The target is D-ribose pyranase from Yersinia pseudotuberculosis serotype IB.

Target sequence: MKKGVLLNADISAVISRLGHTDQIVIGDAGLPIPATTTRIDLALTRGVPGFLQVVDVVTQEMQVENAYLAEEIVKNNPQLHEALLVLLTQLEQRQENQIALRYISHEAFKEQTKQSRAVIRSGECSPFANIILGSGVTF

Starting nanobody, numbered sequentially along the chain: QLQLVESGGGLVQAGGSMRLSCAASGSIEWAYLGWHRQAPGKQRELVAAIIYSATRYDDSVKGRFTISRDNTKNTVYLQMNSLKVEDTAVYYCARVDFSEGFDQYWGQGTQVTVSS

Backbone model:
């Protein structure tokens, strides 16, 4: 078996193919997934896997240079938003970079999702728990 | 009902060290955990937070305080070194469980007093 923390074959394959500026989405159980993108559905039941758990595992394997959140997360899911910022801050330290974080409307978020290489669906049932991750380079 | 119980507070001289503990009545494995403090006449402020292996600190405590946890004991810790008089406050343990609809839980608090 793989020795690293990311065991999922479909996610591993997507990450291995990412070029600079390619995007992936990690979303809650309710995020619409465009027909034009690869759906990676991890949802087993309510809260399993959690959104933050998926972000933590995926970002151990993916170089990230920018991220997009729906602006509605700030008021509607403040504690998850705060925890997500903790994860992103530590990711910046590990990568020795700064992640450009942008807040966009939920409608713009859904539109931008159409350009992603994959959408990873978690079992997360709290509102606006979605992130677009933009791929960076290690060199 | 989930309970959080802080311990380890007390009186310490400036430059000294102290370790706070927060015991939870249930599993902390997937929880967002933190330490907050409230000085007299001030608002409660986040001091340190931990989610999985990721940690975040207020700028005023970076390099002096360390948050950690032991999932087998359901306990979160705050190691406080190089204490300053301005660190005097009531310290509260906080927990957020996302699978339970944003429930946030607080302990009763423990007083930390740093004398010059």
């Amino acid at each position: 078996m793989k020795k690293g923390v990311l065991l999922n074959a479909d996610i591993s394959a997507v990450i291995s193919r990412l070029g600079h500026t390619d995007q992936i989405v990690i979303g809650d159980a309710g995020l619409p997934i465009p027909a034009t993108t690869t759906r990676i559905d991890l949802a087993l039941t309510r809260g399993v896997p959690g959104f933050l758990q998926v972000v933590d595992v995926v970002t151990q394997e993916m170089q990230v240079e920018n991220a997009y959140l729906a602006e509605e997360i700030v008021k509607n899911n403040p504690q998850l938003h705060e925890a997500l910022l903790v994860l992103l801050t530590q990711l910046e330290q590990r990568q020795e970079n700064q992640i450009a974080l942008r807040y966009i409307s939920h409608e713009a978020f859904k539109e931008q999702t159409k350009q992603s290489r994959a959408v990873i669906r978690s079992g997360e049932c709290s509102p606006f728990a979605n992130i677009i991750l933009g791929s960076g380079v290690t060199f | 009902q989930l309970q959080l119980v802080e311990s380890g507070g007390g009186l310490v001289q400036a430059g000294g060290s102290m370790r706070l503990s927060c015991a939870a009545s249930g599993s902390i494995e997937w929880a967002y955990l933190g330490w907050h403090r409230q000085a007299p006449g001030k608002q409660r402020e986040l001091v340190a937070a931990i989610i999985y292996s990721a940690t975040r600190y207020d700028d005023s405590v970076k390099g002096r305080f360390t948050i950690s946890r032991d999932n087998t004991k359901n306990t979160v810790y705050l190691q406080m070194n190089s204490l300053k008089v301005e660190d005097t406050a009531v310290y509260y343990c906080a927990r957020v469980d996302f699978s339970e609809g944003f429930d946030q839980y607080w302990g009763q608090g423990t007083q930390v007093t740093v004398s010059s």

All structures and binding changes here are computed predictions, not measurements.

Problem: What happens to the nanobody with Y32->R/Q104->N, one mutation in CDR1 and one in CDR3?

Solution: This mutant is predicted to bind more weakly. Binder Y32 lies against the target's helical residues E82, A83 and V86 and hydrogen-bonds to E82. Arginine might seem a natural partner for that glutamate, but the pose shifts and it only grazes target L52 and E124. N104 loses a faint contact with target Q79, and binder I51 slides from target V86 and L87 to A83.

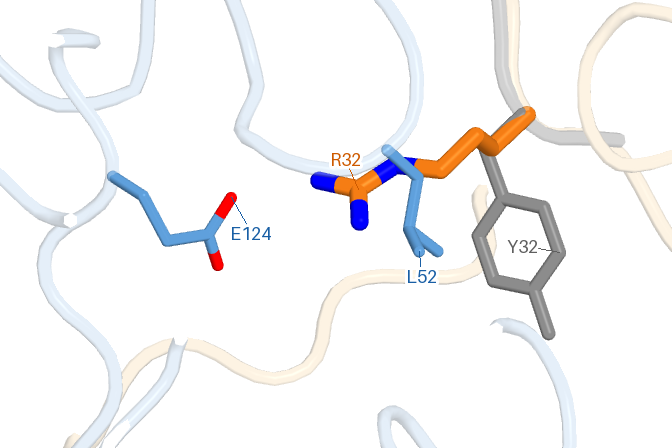
Y32->R near target L52 and E124, with the old binder overlaid on the new pose, the old side chain gray, the new one orange and target residues blue. The close-ups each come from a single predicted structure, whose polar contacts are dashed; a bond that most other predictions lack is treated as absent in the text.

Problem: How does T55->V in CDR2 fare?

Solution: It gives a slight predicted loss. Threonine brushes target V86 and Q90, while valine, with a methyl in place of the hydroxyl, brushes only V86. A polar group may suit this edge of the interface a little better.

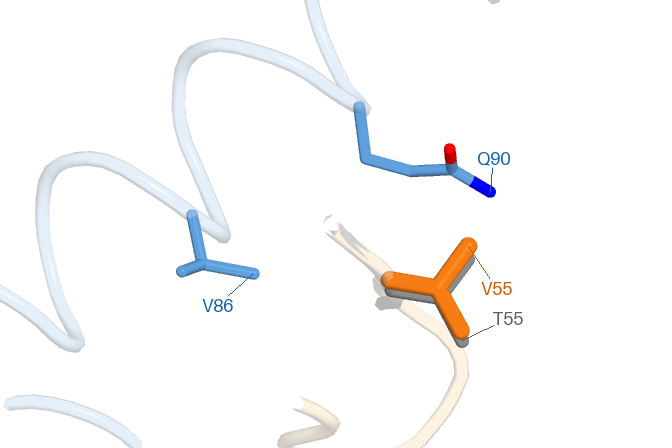
T55->V beside target V86 and Q90.

Problem: What does V96->H do in CDR3?

Solution: The mutant comes out slightly behind in the prediction. Both side chains rest against target Q79, but elsewhere binder Y32 loses its hydrogen bond to target E82, and binder W30 and Y52 lose contact with target Q53 and L52, respectively. New contacts with target Q90 and L85 apparently fail to compensate.

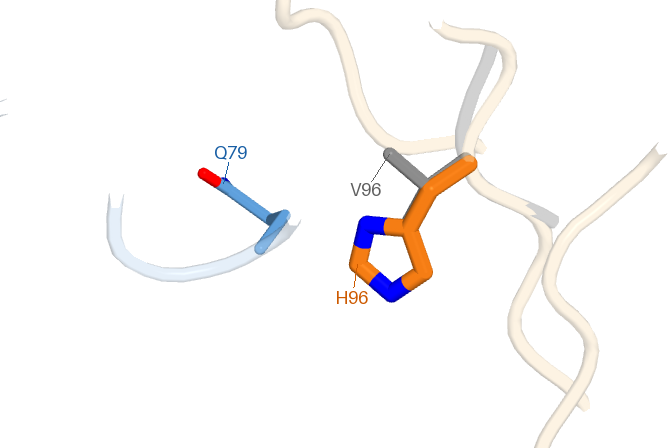
V96->H next to target Q79.

Problem: What about the CDR2 pair I51->Y/T55->R?

Solution: The predicted loss is large. In the parent sequence, the best design so far, I51 meets target V86 and L87, a hydrophobic patch well matched to isoleucine. The mutant cannot be placed reliably on the target. Crowding by the larger, more polar side chains is plausible, but neither can be singled out.

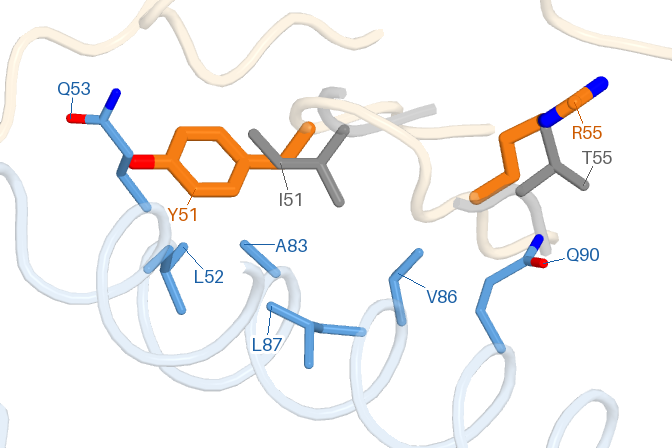
I51->Y/T55->R with target A83, V86, L87 and Q90.

Problem: How does the interface respond to A54->V/F98->W, in CDR2 and CDR3?

Solution: This mutant underperforms badly in silico. The binder's small A54 normally sits against target V86, L87 and Q90, while its F98 nestles among target L52, Q79, L80 and A83. Both mutations add bulk where space may be short, though the mutant's structure is too uncertain to show a clash.

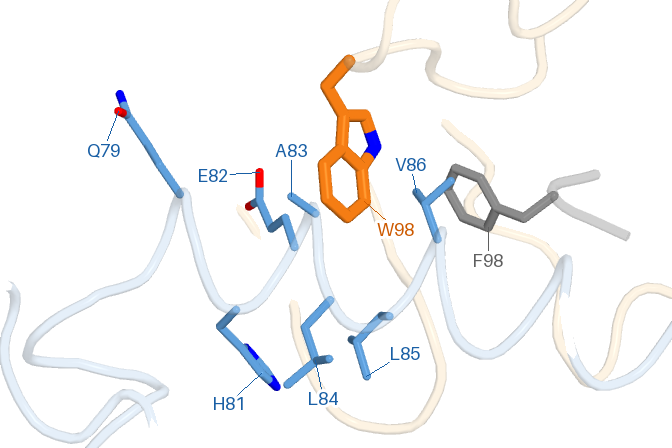
F98->W near target Q79, E82, A83 and V86, with the old binder overlaid on the new pose.

Problem: What comes of Y32->K/A54->R, which puts positive charges in CDR1 and CDR2?

Solution: Binding is predicted to be much weaker, and no dependable arrangement emerges. Both original residues touch target V86, so a reasonable inference is that long, charged side chains are poor cover for this largely hydrophobic helix face.

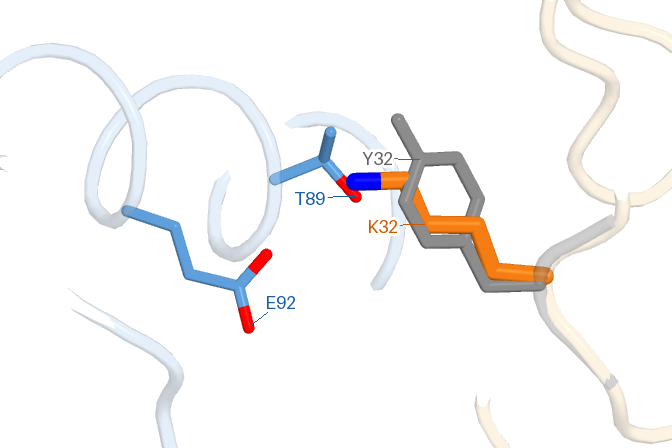
Y32->K with target T89 and E92, the old binder superimposed on the new pose.

Problem: What is the effect of removing a CDR2 hydroxyl with Y52->F?

Solution: The mutant is predicted to bind more tightly and becomes the parent sequence. The ring keeps its contacts with target L52, Q53 and D56, gives up a hydrogen bond to the Q53 backbone and now reaches target L87. Nonpolar contact with the leucines seems to be worth more here than that hydrogen bond.

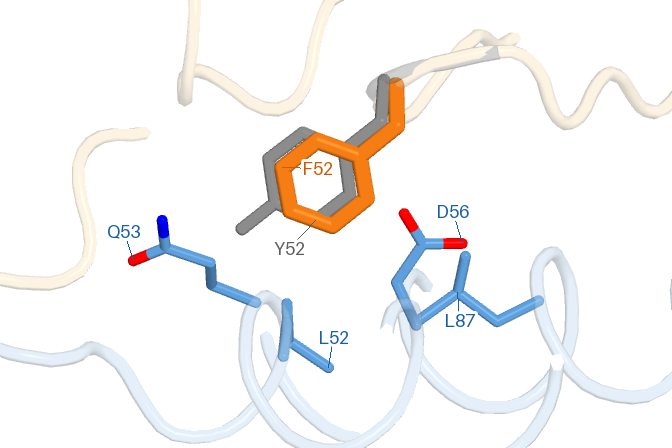
Y52->F among target L52, Q53, D56 and L87.

Problem: How does V96->S in CDR3 compare with this parent sequence?

Solution: It is predicted to be harmless, but brings no gain and is not kept. Serine stays against target Q79 and adds a hydrogen bond to it. Elsewhere, binder I51 picks up target L52 while binder F102 lets go of target N77, and these changes may cancel.

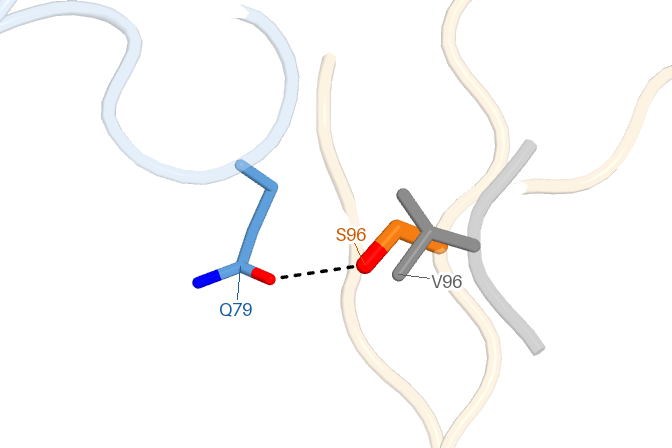
V96->S beside target Q79.

Problem: Where does I51->W/F98->M, in CDR2 and CDR3, leave the design?

Solution: It falls far behind in the prediction, with no trustworthy pose. A bulky indole replaces the isoleucine facing target V86 and L87, and a flexible chain replaces the ring beside target L80 and A83. Both newcomers are hydrophobic, which suggests that shape matters at one or both sites.

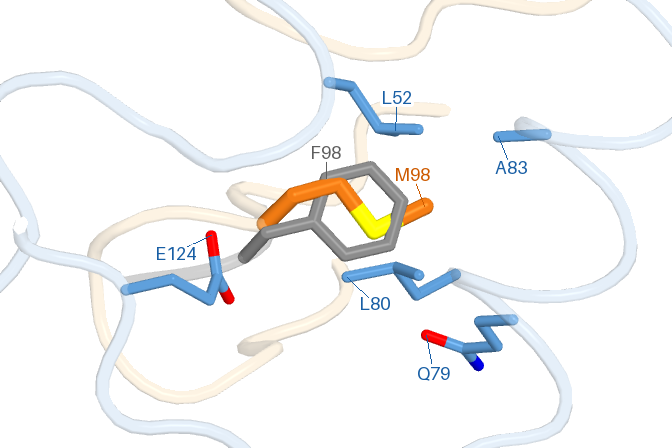
F98->M with target L52, Q79, L80 and A83.

Problem: What if two CDR3 aromatics change together, as F98->W/F102->Y?

Solution: Predicted binding is about the same, so the parent sequence stays. W98 holds target L52 and L80 but loses Q79 and A83. Where F102 touches target N77 and P127, Y102 keeps P127 and hydrogen-bonds to N77 and S126. Binder R56 also gains a salt bridge to target E82. Tryptophan can therefore fit at 98 in this setting, hinting that A54->V contributes to the earlier loss.

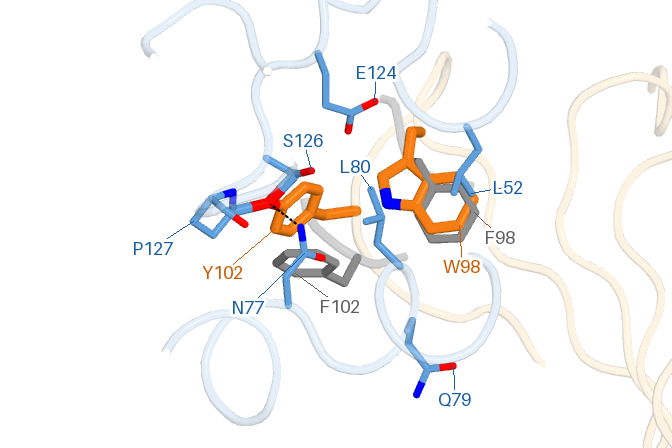
F98->W/F102->Y with target L52, N77, L80, S126 and P127.

Problem: What does trimming CDR3 with E100->G/F102->V do?

Solution: This mutant outperforms the parent sequence in silico, and both mutations carry forward. E100 only skims target R46, and glycine makes no lasting contact. Binder residue 102 trades the target's loop residues N77 and P127 for Q79 on the helix. A slimmer, more flexible CDR3 may settle more easily, but the two effects cannot be separated.

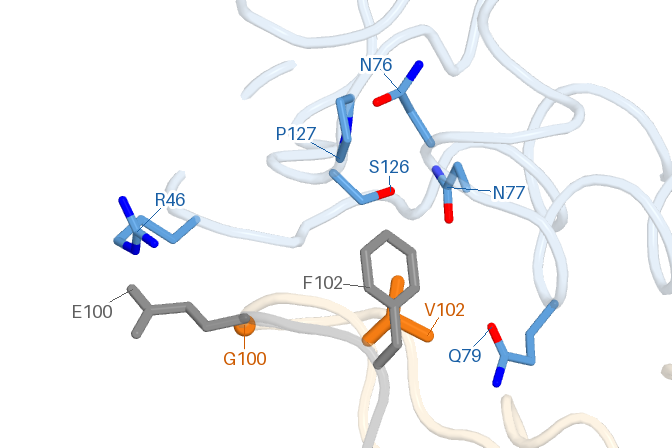
E100->G/F102->V near target R46, N77, Q79 and P127.

Problem: How does F98->Y/V102->L, also in CDR3, turn out?

Solution: It brings a large predicted loss. In the parent sequence both residues touch target Q79, and F98 also meets L52, L80 and A83. Burying a hydroxyl could be costly, as could fitting a longer side chain at 102, but the mutant's placement is too doubtful to tell.

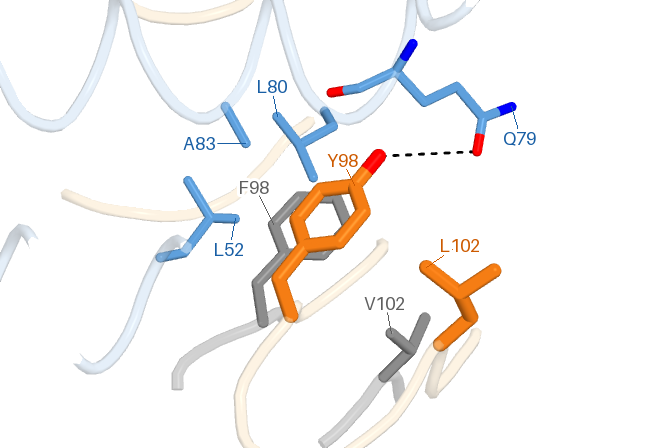
F98->Y/V102->L with target L52, Q79, L80 and A83, the old binder overlaid on the new pose.

Problem: What happens when CDR1 loses a hydroxyl through Y32->F?

Solution: The prediction hardly moves, and the parent sequence keeps tyrosine. The hydrogen bond to target E82 disappears while the ring still covers E82, A83 and V86. The ring appears to do most of the work at this position.

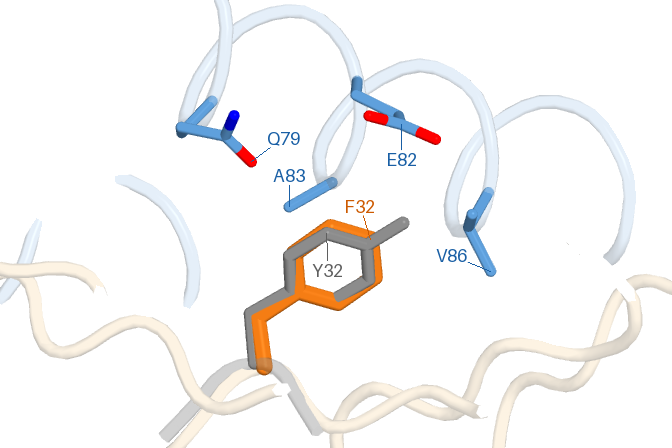
Y32->F against target Q79, E82, A83 and V86.

Problem: What follows from F52->G/V102->F, in CDR2 and CDR3?

Solution: The pair is predicted to be very harmful, leaving no well-defined complex. Glycine removes the ring that spans target L52, Q53, D56 and L87. Since earlier parent sequences dock well with F102, that missing ring is the likelier main cause.

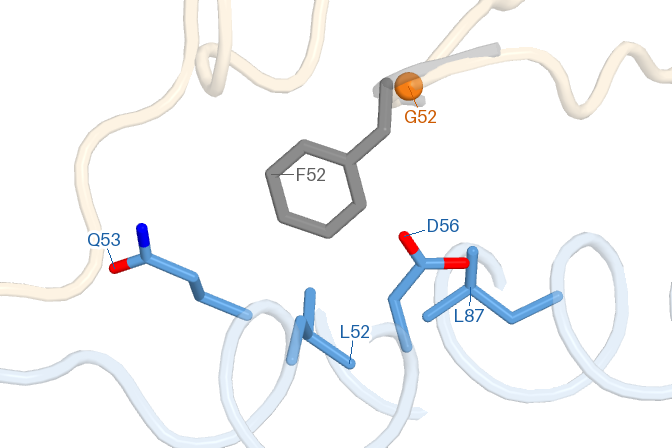
F52->G with target L52, Q53, D56 and L87.

Problem: How does a negative charge in CDR3, from Q104->E, affect things?

Solution: The mutant draws level in the prediction and is not adopted. In the current parent sequence Q104 hydrogen-bonds to target Q79, and glutamate does too. Either can accept a hydrogen bond from an amide, which may explain the tie.

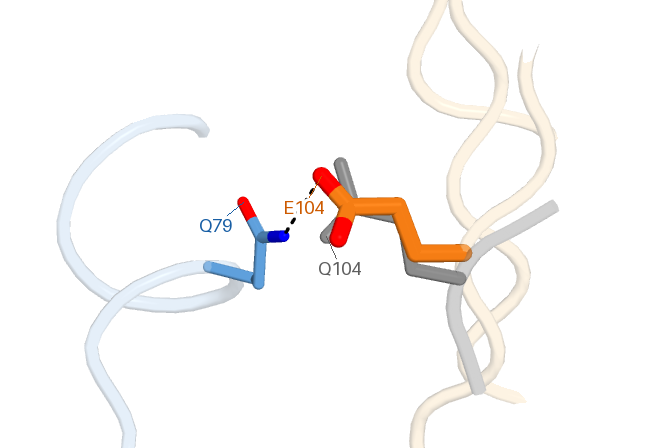
Q104->E next to target Q79.

Problem: What about Y32->W/F98->L, in CDR1 and CDR3?

Solution: This mutant is predicted to bind far more weakly. It enlarges the ring lying on target E82, A83 and V86 and removes the one beside target L52 and L80. The fit around A83, which both original rings touch, may suffer, though there is no reliable structure to confirm it.

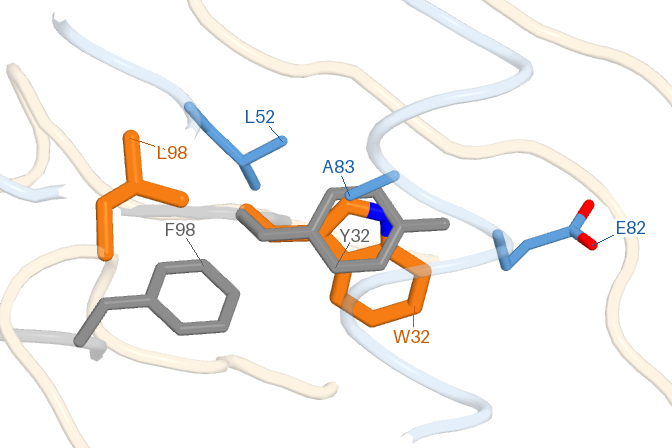
Y32->W/F98->L near target L52, E82 and A83, with the old binder superimposed on the new pose.

Problem: What is the result of replacing serines in CDR2 and CDR3 with S53->I/S99->E?

Solution: The mutant underperforms in silico. S53 lightly touches target Q90 and S99 lightly touches target G47, whereas neither replacement finds a steady partner. Such small contact changes do not really explain the loss.

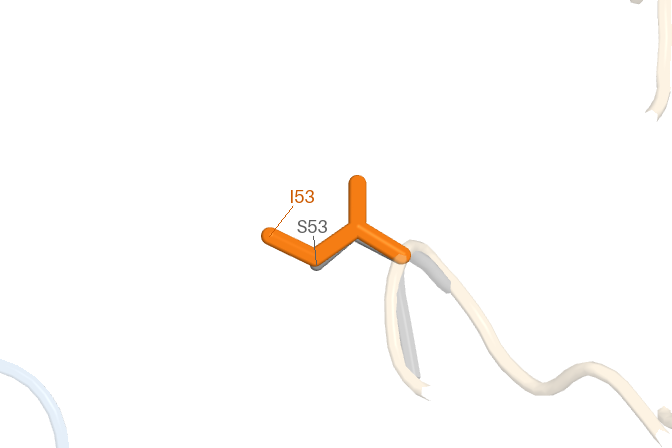
S53->I, with no target residue near enough to draw.

Problem: How does the CDR3 pair S99->Y/Q104->N perform?

Solution: It is predicted to be roughly neutral, so the parent sequence stands. Y99 lies against target G47 and V48, N104 preserves the hydrogen bond to target Q79, and binder S53 gains one to target Q90. Possibly offsetting this, binder Y32 loses target V86 and binder V102 loses target Q79.

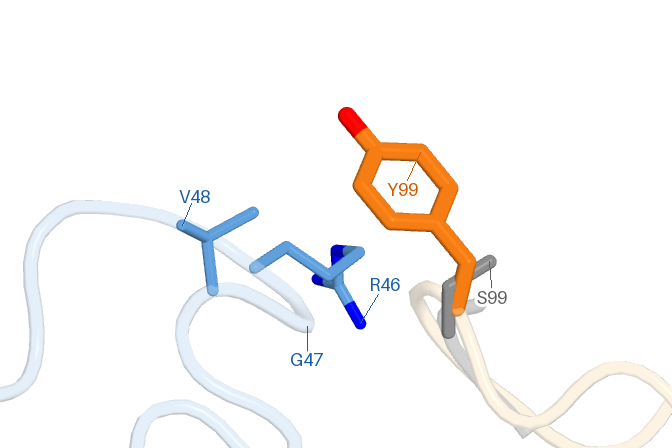
S99->Y beside target R46, G47 and V48.

Problem: What does Y32->F/S99->G, in CDR1 and CDR3, do?

Solution: It comes out ahead in the prediction, and both mutations are kept. F32 retains the ring contacts with target E82, A83 and V86. Where S99 only grazes target G47, the G99 backbone hydrogen-bonds to target E124 and to the backbone of C125, and the neighboring G100 backbone bonds to target R46. Because Y32->F alone is neutral in the same parent sequence, S99->G probably supplies the gain, perhaps by letting CDR3 bend closer to the target's loops.

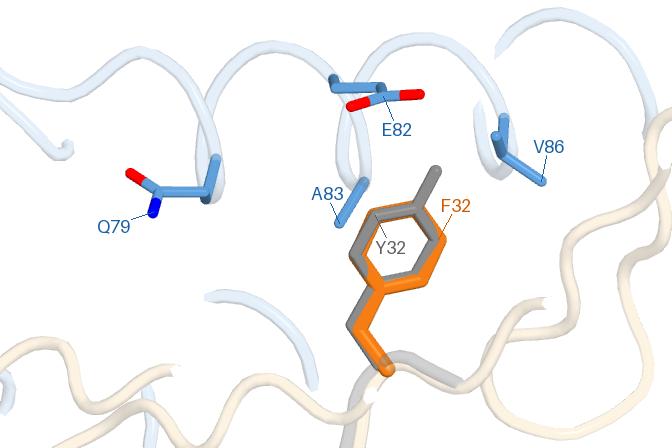
Y32->F with target Q79, E82, A83 and V86.

That mutant is the best of the series. It carries Y32->F/Y52->F/S99->G/E100->G/F102->V and is predicted to bind far more tightly than the starting nanobody, through a confidently modelled interface.

Final sequence: QLQLVESGGGLVQAGGSMRLSCAASGSIEWAFLGWHRQAPGKQRELVAAIIFSATRYDDSVKGRFTISRDNTKNTVYLQMNSLKVEDTAVYYCARVDFGGGVDQYWGQGTQVTVSS

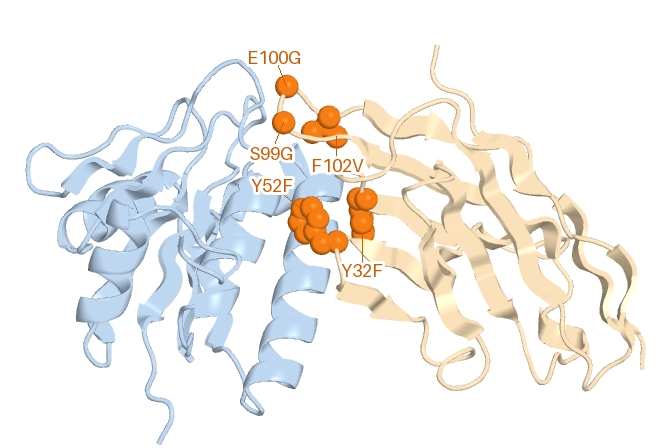
The final complex, with the target pale blue, the binder pale orange and side chains that differ from the start shown as orange spheres.

The predictions favor a binder that covers the target's helical surface around L52, L80, A83, V86 and L87 with well-fitted nonpolar side chains. Aromatic rings at binder positions 32, 52 and 98 carry this interface, supported by I51 and a small A54. Phenylalanine beats tyrosine at 52, and either serves at 32. At 98 phenylalanine is the safest choice, with tryptophan tolerated in one combination.

Around that core, the predictions favor glycines at binder positions 99 and 100, whose backbones can reach target R46, E124 and C125. Target Q79 is best met by valine or serine at binder position 96, a compact valine at 102 and a hydrogen-bonding side chain such as glutamine or glutamate at 104.

The changes to avoid are positive charge at binder position 32, extra bulk at 51 or 54, and loss of the ring at 52 or 98, although each warning comes from paired mutations. Extra side-chain hydrogen bonds do not by themselves bring a predicted gain against this target, which seems to respond more to snug nonpolar contact and a CDR3 backbone that can lie close.